Designing an antibody Fv against a Levilactobacillus ADP-ribosylglycohydrolase

The target is an ADP-ribosylglycohydrolase from Levilactobacillus, and the sequence used here may be just one domain of it. The site is mainly an acidic loop and the helix that follows it.

Target sequence: MATPNDDAQTYIRIYAGADGETHVDSNMAPGQTPSAMIIAALALMEHQDGHDLDRADFLQICQTLWDYHQARKDGNPE

Starting design, heavy (VH) and light (VL) chains: VH: EVQLQQSGPELVKPGASVKMSCKASGYDLTKYYTHWVKQKPGQGLEWIGYIRQDLGIIKYNEKFKGKATLTSDKSSSTAYMELSSLTSEDSAVYYCARLSGLHYWGQGTLVTVSA VL: DIVMTQSPATLSVTPGDRVSLSCRASQSIIIYLHWYRQKSHESPRLLIKYINALESGIPSRFSGSGSGSDFTLSINSVEPEDVGVYYCQNTVNPPYTFGSGTKLEIK

Numbering runs sequentially along each chain, not by an antibody scheme. Binder residues are marked heavy or light. The target's loop includes Q48, D49, G50, H51 and D52, and its helix presents D57, Q60, I61, T64, L65, D67 and Y68. At the start, the heavy chain and light CDR-L3 meet the loop, while light CDR-L1 and CDR-L2 lie against the helix.

All structures and outcomes here are computed predictions, and none has been tested by experiment. Each trial is built on and compared with the best design so far, called the incumbent.

Trial 1. Q: What does heavy Y32->R + light Y32->L do? A: The variant is expected to be a weaker binder, so the starting design stays. In CDR-H1, heavy R32 rests against target D52 as the tyrosine did, without forming the salt bridge their charges might suggest. In CDR-L1, light position 32 goes from grazing target I61 to grazing Q48. Some hydrogen bonds appear elsewhere, but heavy Y33 loses its packing on target D52 and light I31 loses target Y68. That lost packing may outweigh the new bonds, though neither change can be blamed alone.

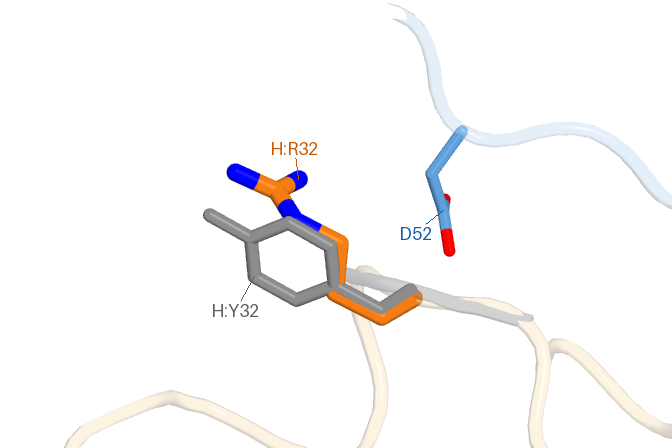
Heavy Y32->R beside target D52, with the old side chain in gray, the new one in orange and target residues in blue. Dashes in these pictures mark polar contacts in a single prediction; a bond that most other predictions lack is treated as absent in the text.

Trial 2. Q: How does light I31->N + light K49->E fare? A: Predicted affinity is much lower, and both changes are dropped. The variant has no reliable placement on the target, so only the old contacts can guide us. Light I31, in CDR-L1, lies on a largely nonpolar patch of target I61, T64, L65 and Y68, where a polar amide is probably a poor fit. Light K49, in the framework, forms a salt bridge with target D57, and glutamate would set acid against acid. Either could account for the result.

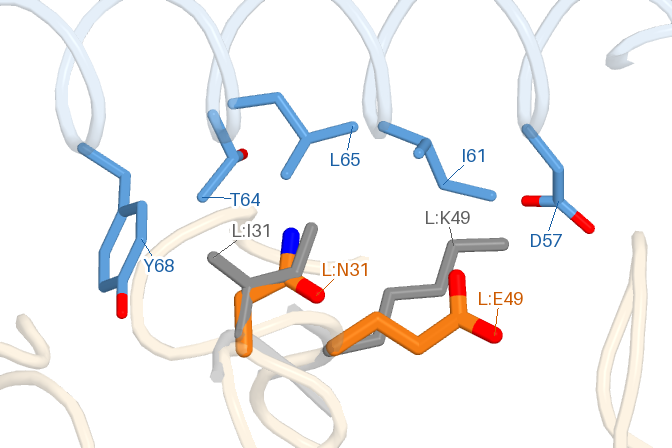
Light I31->N + light K49->E laid onto the incumbent's pose, with target D57, I61, T64, L65 and Y68.

Trial 3. Q: What follows from light Y96->F, in CDR-L3? A: Predicted affinity is about the same, and the incumbent stays. Light Y96 hydrogen-bonds to the backbone of target D49 and to H51. Phenylalanine lacks the hydroxyl and settles against target G50 instead. Meanwhile light Y32 packs against target H51, and light N52 gains a hydrogen bond to target T64. The hydroxyl seems dispensable, perhaps because these new contacts make up for it.

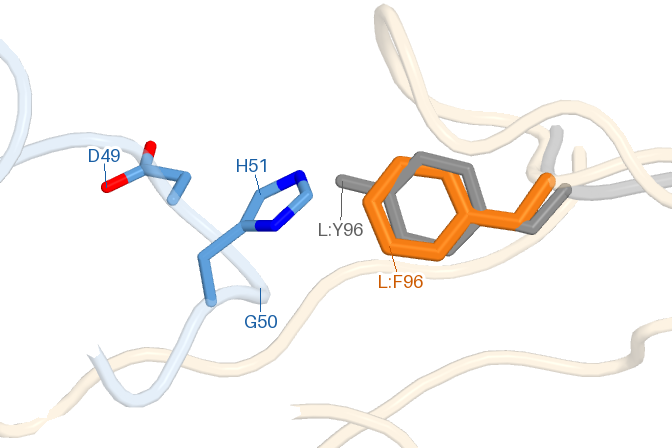
Light Y96->F with target D49, G50 and H51.

Trial 4. Q: What is the effect of heavy Y50->R + light I30->M? A: The variant is expected to bind about as well as the incumbent and is not kept. In CDR-H2, heavy Y50 lies against target D49 and G50, whereas arginine forms a salt bridge with D49. In CDR-L1, light I30 packs against target Y68, whereas methionine only brushes L65. Heavy L55 picks up target H47 and light Y50 picks up T64, but heavy S100 loses its bond to the target D52 backbone. Gains and losses appear to cancel.

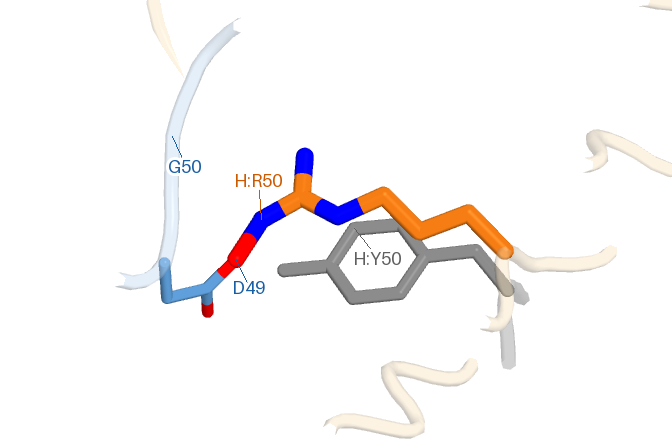
Heavy Y50->R with target D49 and G50.

Trial 5. Q: How does light T91->S + light Y96->F compare? A: Predicted affinity is essentially unchanged, so the incumbent remains. Both positions are in CDR-L3. Light T91 only skims target H51, while the smaller serine bonds to it through its own backbone. Light F96 again trades the tyrosine's hydrogen bonds for packing against target G50. Heavy S100 gains a bond to target H51 and loses its packing on D52, and light Y50 reaches target D57. Target H51 seems able to change partners at little cost.

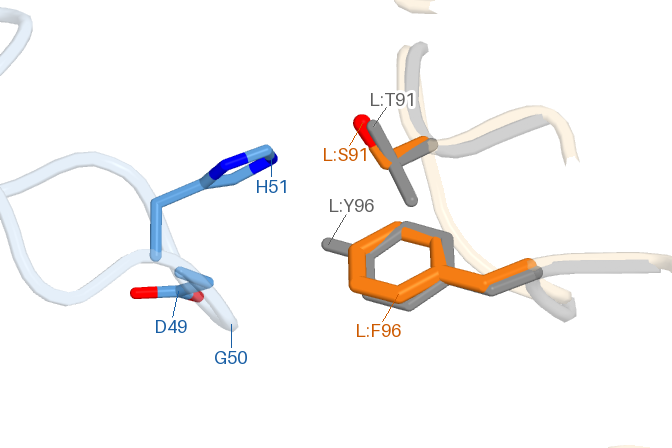
Light T91->S + light Y96->F with target D49, G50 and H51.

Trial 6. Q: What happens with heavy G101->L + light Y32->R? A: This pair is expected to make a weaker binder and is discarded. Its position on the target is uncertain, so the new contacts are unknown. Heavy G101, in CDR-H3, bonds to target D57 through its backbone, a close approach that a leucine side chain might obstruct. Light Y32 only grazes target I61, but arginine would bring a charge near that nonpolar residue. The trial cannot separate these possibilities.

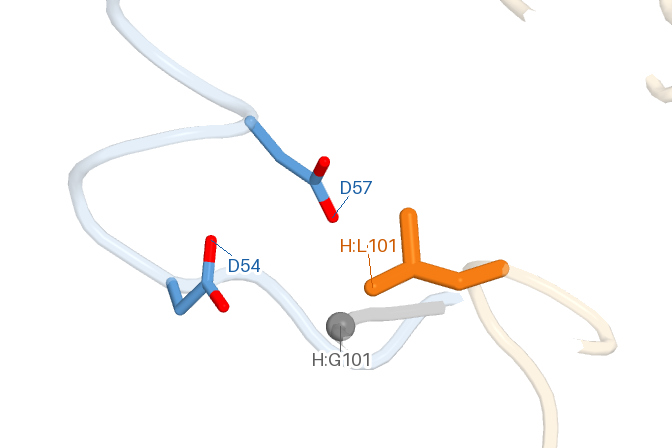
Heavy G101->L laid onto the incumbent's pose, with target D54 and D57.

Trial 7. Q: What does heavy S100->K, in CDR-H3, bring? A: Predicted affinity stays roughly level, and serine is retained. Heavy S100 sits against target D52 and hydrogen-bonds to both its side chain and its backbone. The longer lysine instead bonds to and packs against target H51, and heavy Y33 gains a bond to the target Q48 backbone. Despite the nearby acids, lysine forms no salt bridge. It appears simply to exchange one hold on the loop for another.

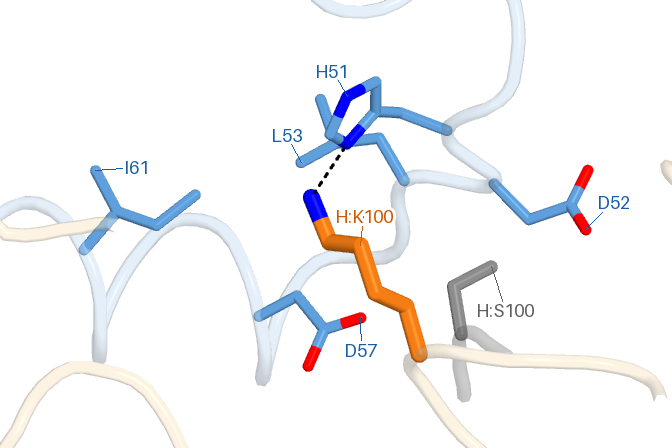
Heavy S100->K with target H51, D52, L53, D57 and I61.

Trial 8. Q: How does light I30->V + light I31->W, in CDR-L1, turn out? A: Predicted affinity is lower, and the incumbent stands. The shorter light V30 loses target Y68 and finds no lasting partner. Light W31 keeps target I61 and L65 but gives up T64 and Y68. Light Y32 gains contacts with target Q48 and H51, apparently too little to compensate. Both new side chains are hydrophobic, so fit may matter as much as oiliness here, though their separate effects are unknown.

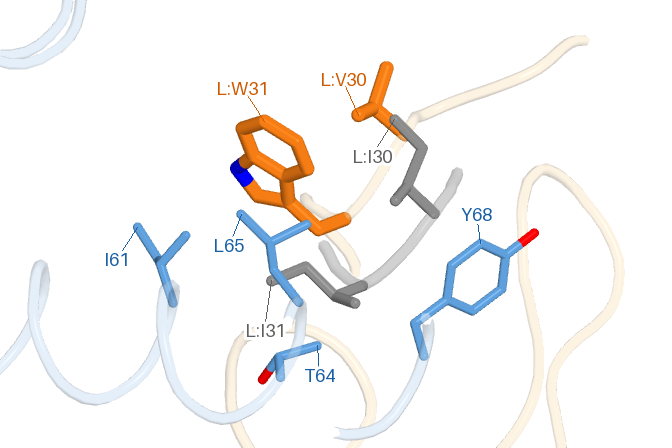
Light I30->V + light I31->W with target I61, T64, L65 and Y68.

Trial 9. Q: What comes of light N52->E, in CDR-L2? A: The variant is expected to be a stronger binder and becomes the incumbent. Light N52 makes only glancing contact with target Q60 and T64. Glutamate, longer by one carbon, packs against T64, which may be the source of the gain. It also brings its negative charge close to target D67, normally an unfavorable arrangement, so the contacts explain this result only in part.

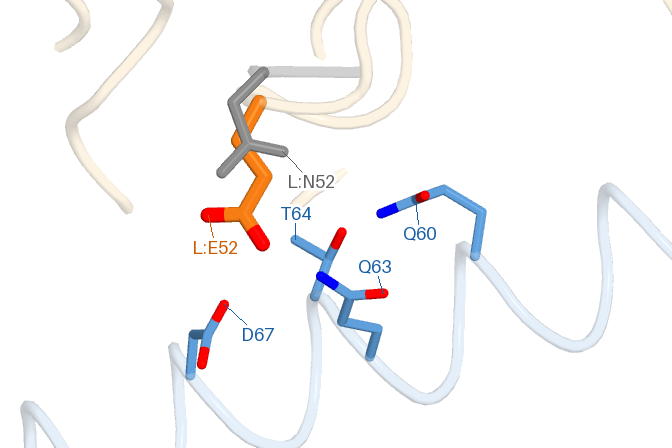
Light N52->E with target Q60, Q63, T64 and D67.

Trial 10. Q: What is the result of heavy Y32->I + light V92->I? A: Predicted affinity is higher, and both changes join light E52 in the new incumbent. Heavy I32 rests against target D52 just as the tyrosine did. In CDR-L3, light I92 brushes target Q48 just as the valine did. The contacts do not explain the gain, and neither change can take the credit alone.

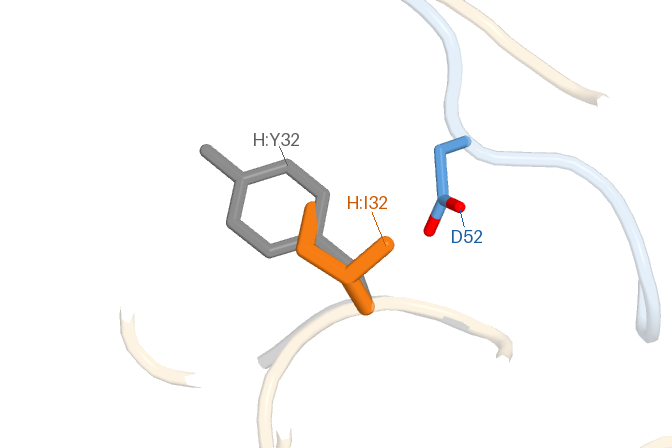
Heavy Y32->I with target D52.

Trial 11. Q: How does light I31->P + light I51->V perform? A: A stronger binder is expected, and the pair is carried forward. Light P31 keeps target I61, T64 and L65 while releasing Y68. In CDR-L2, light V51 packs against target T64 as the isoleucine did. Light I30 now reaches T64 too, and light Y32 bonds to target Q48 and packs against H51. Packing is lost between heavy I57 and target D49, light Y50 and target Q60, and light S67 and target Y68. The more compact side chains may let the light chain sit better, and proline may steady CDR-L1, but the credit belongs to the pair.

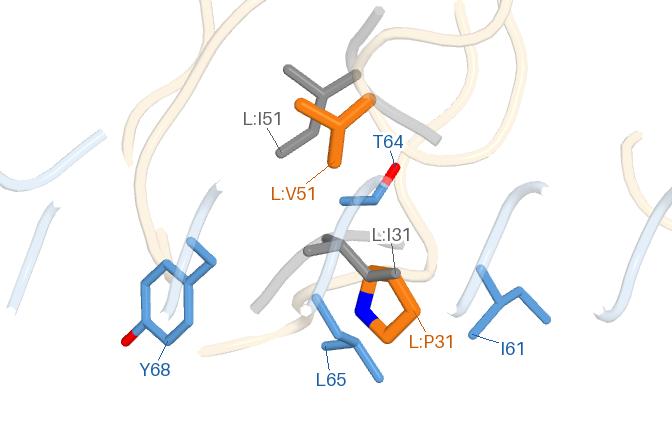
Light I31->P + light I51->V with target I61, T64, L65 and Y68.

Trial 12. Q: What does heavy Y33->N + heavy L99->H do? A: Predicted affinity is lower, so neither change is adopted. Heavy Y33, in CDR-H1, spreads across target D49, G50, H51 and D52. Asparagine makes hydrogen bonds to the D49 backbone and to D52, but packs only against D52. In CDR-H3, heavy H99 bonds to the target D52 backbone, where leucine had no lasting contact. Heavy R52 gains contacts with target G50 and H51, while heavy I32 and heavy Y50 lose their packing on the loop. The new polar contacts probably cannot replace the broad aromatic cover, although the histidine may share the blame.

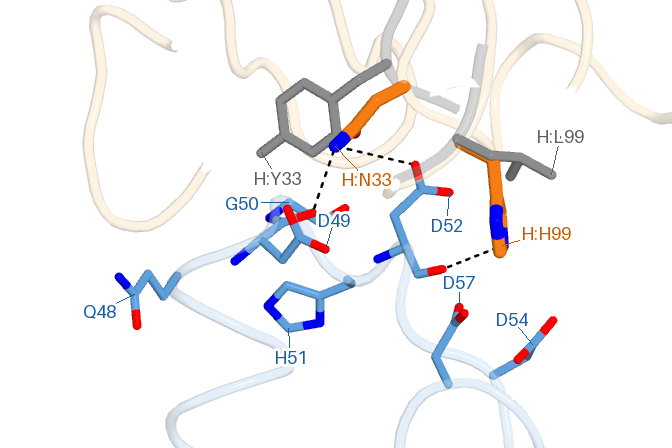
Heavy Y33->N + heavy L99->H with target Q48, D49, G50, H51, D52, D54 and D57.

Trial 13. Q: What follows from heavy H35->N + light I30->D? A: The variant is expected to be a much weaker binder, and the incumbent stays. No dependable pose emerges. Heavy H35, in CDR-H1, bonds to the backbone of target G50, which the shorter asparagine may not reach. Light I30 packs against target T64 and Y68, and aspartate would put a charge on that largely nonpolar surface of an already acidic target. Either change, or both, could be responsible.

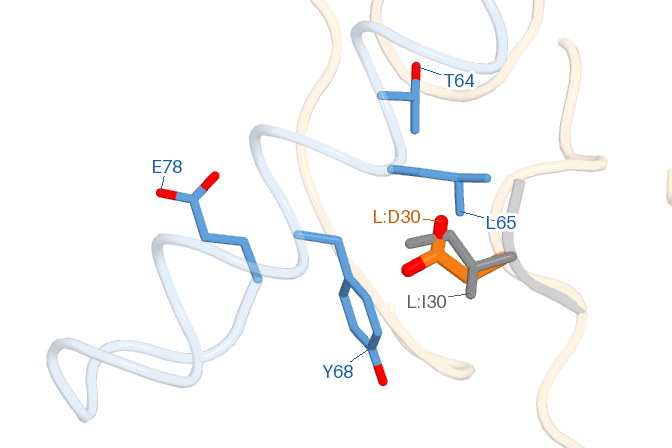
Light I30->D laid onto the incumbent's pose, with target T64, L65, Y68 and E78.

Trial 14. Q: How does heavy Y33->F fare? A: Predicted affinity barely moves, and tyrosine is retained. Phenylalanine gives up the hydrogen bonds to target D49 and the G50 backbone. It still covers target D49 through D52 and keeps its own backbone bond to D52, while heavy H35 and heavy I57 add packing against target G50 and D49, respectively. Together with trial 12, this suggests that the ring matters more than the hydroxyl.

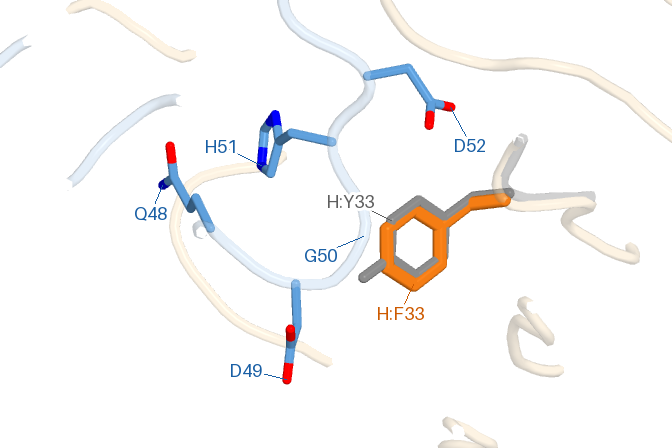
Heavy Y33->F with target Q48, D49, G50, H51 and D52.

Trial 15. Q: What is the effect of light P31->N? A: Predicted affinity is far lower, so proline stays. Light P31 nestles against target I61, T64 and L65, and with asparagine there the binder has no convincing placement. An amide probably gives up water on this patch without finding good partners. Because this change is made alone, it suggests that the same asparagine could explain trial 2, leaving the cost of light K49->E unknown.

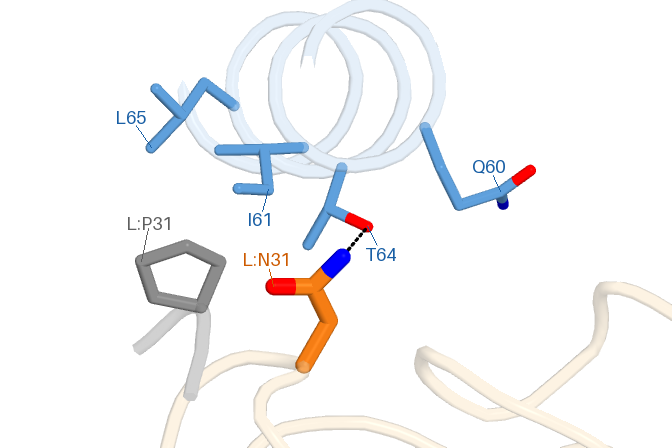
Light P31->N with target Q60, I61, T64 and L65.

The best design overall is the one from trial 11, carrying heavy Y32->I + light I31->P + light I51->V + light N52->E + light V92->I. It is expected to be a much stronger binder than the starting design, though confidence in its modelled interface is only moderate.

Final design: VH: EVQLQQSGPELVKPGASVKMSCKASGYDLTKIYTHWVKQKPGQGLEWIGYIRQDLGIIKYNEKFKGKATLTSDKSSSTAYMELSSLTSEDSAVYYCARLSGLHYWGQGTLVTVSA VL: DIVMTQSPATLSVTPGDRVSLSCRASQSIIPYLHWYRQKSHESPRLLIKYVEALESGIPSRFSGSGSGSDFTLSINSVEPEDVGVYYCQNTINPPYTFGSGTKLEIK

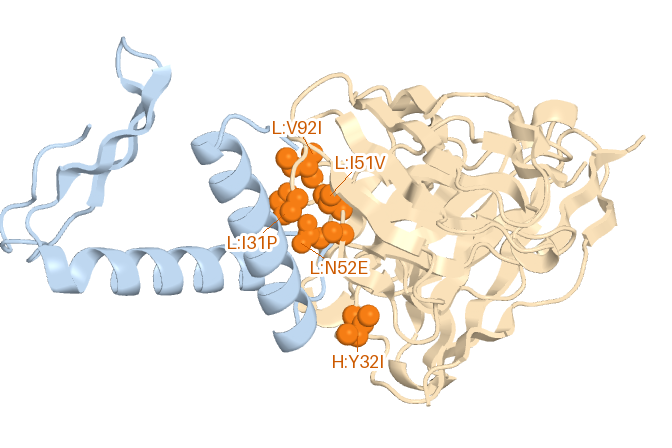
The whole final complex, with the target in pale blue, the binder in pale orange and the side chains that differ from the start as orange spheres.

What does this target want from a binder? On the helix, the predictions favor compact nonpolar packing. Light 31 suits proline or isoleucine against target I61, T64 and L65, with isoleucine at light 30 covering Y68. Light V51 and light E52 both meet target T64, and the glutamate is favored despite nearby D67. Light K49 supplies a salt bridge to target D57, though it is never tested alone.

On the loop, the predictions favor an aromatic ring at heavy 33 across target D49 to D52, with heavy H35 bonding to the G50 backbone. Tyrosine and phenylalanine serve about equally at heavy 33 and light 96, and heavy 100 accepts serine or lysine. Isoleucines at heavy 32 and light 92 are favored as a pair.

The clearest thing to avoid is asparagine at light 31. Paired changes also argue, less firmly, against tryptophan there, valine or aspartate at light 30, asparagine at heavy 33 or 35, and replacing light Y32 or heavy G101. Although the site is acidic, no variant that adds a positive charge raises predicted affinity.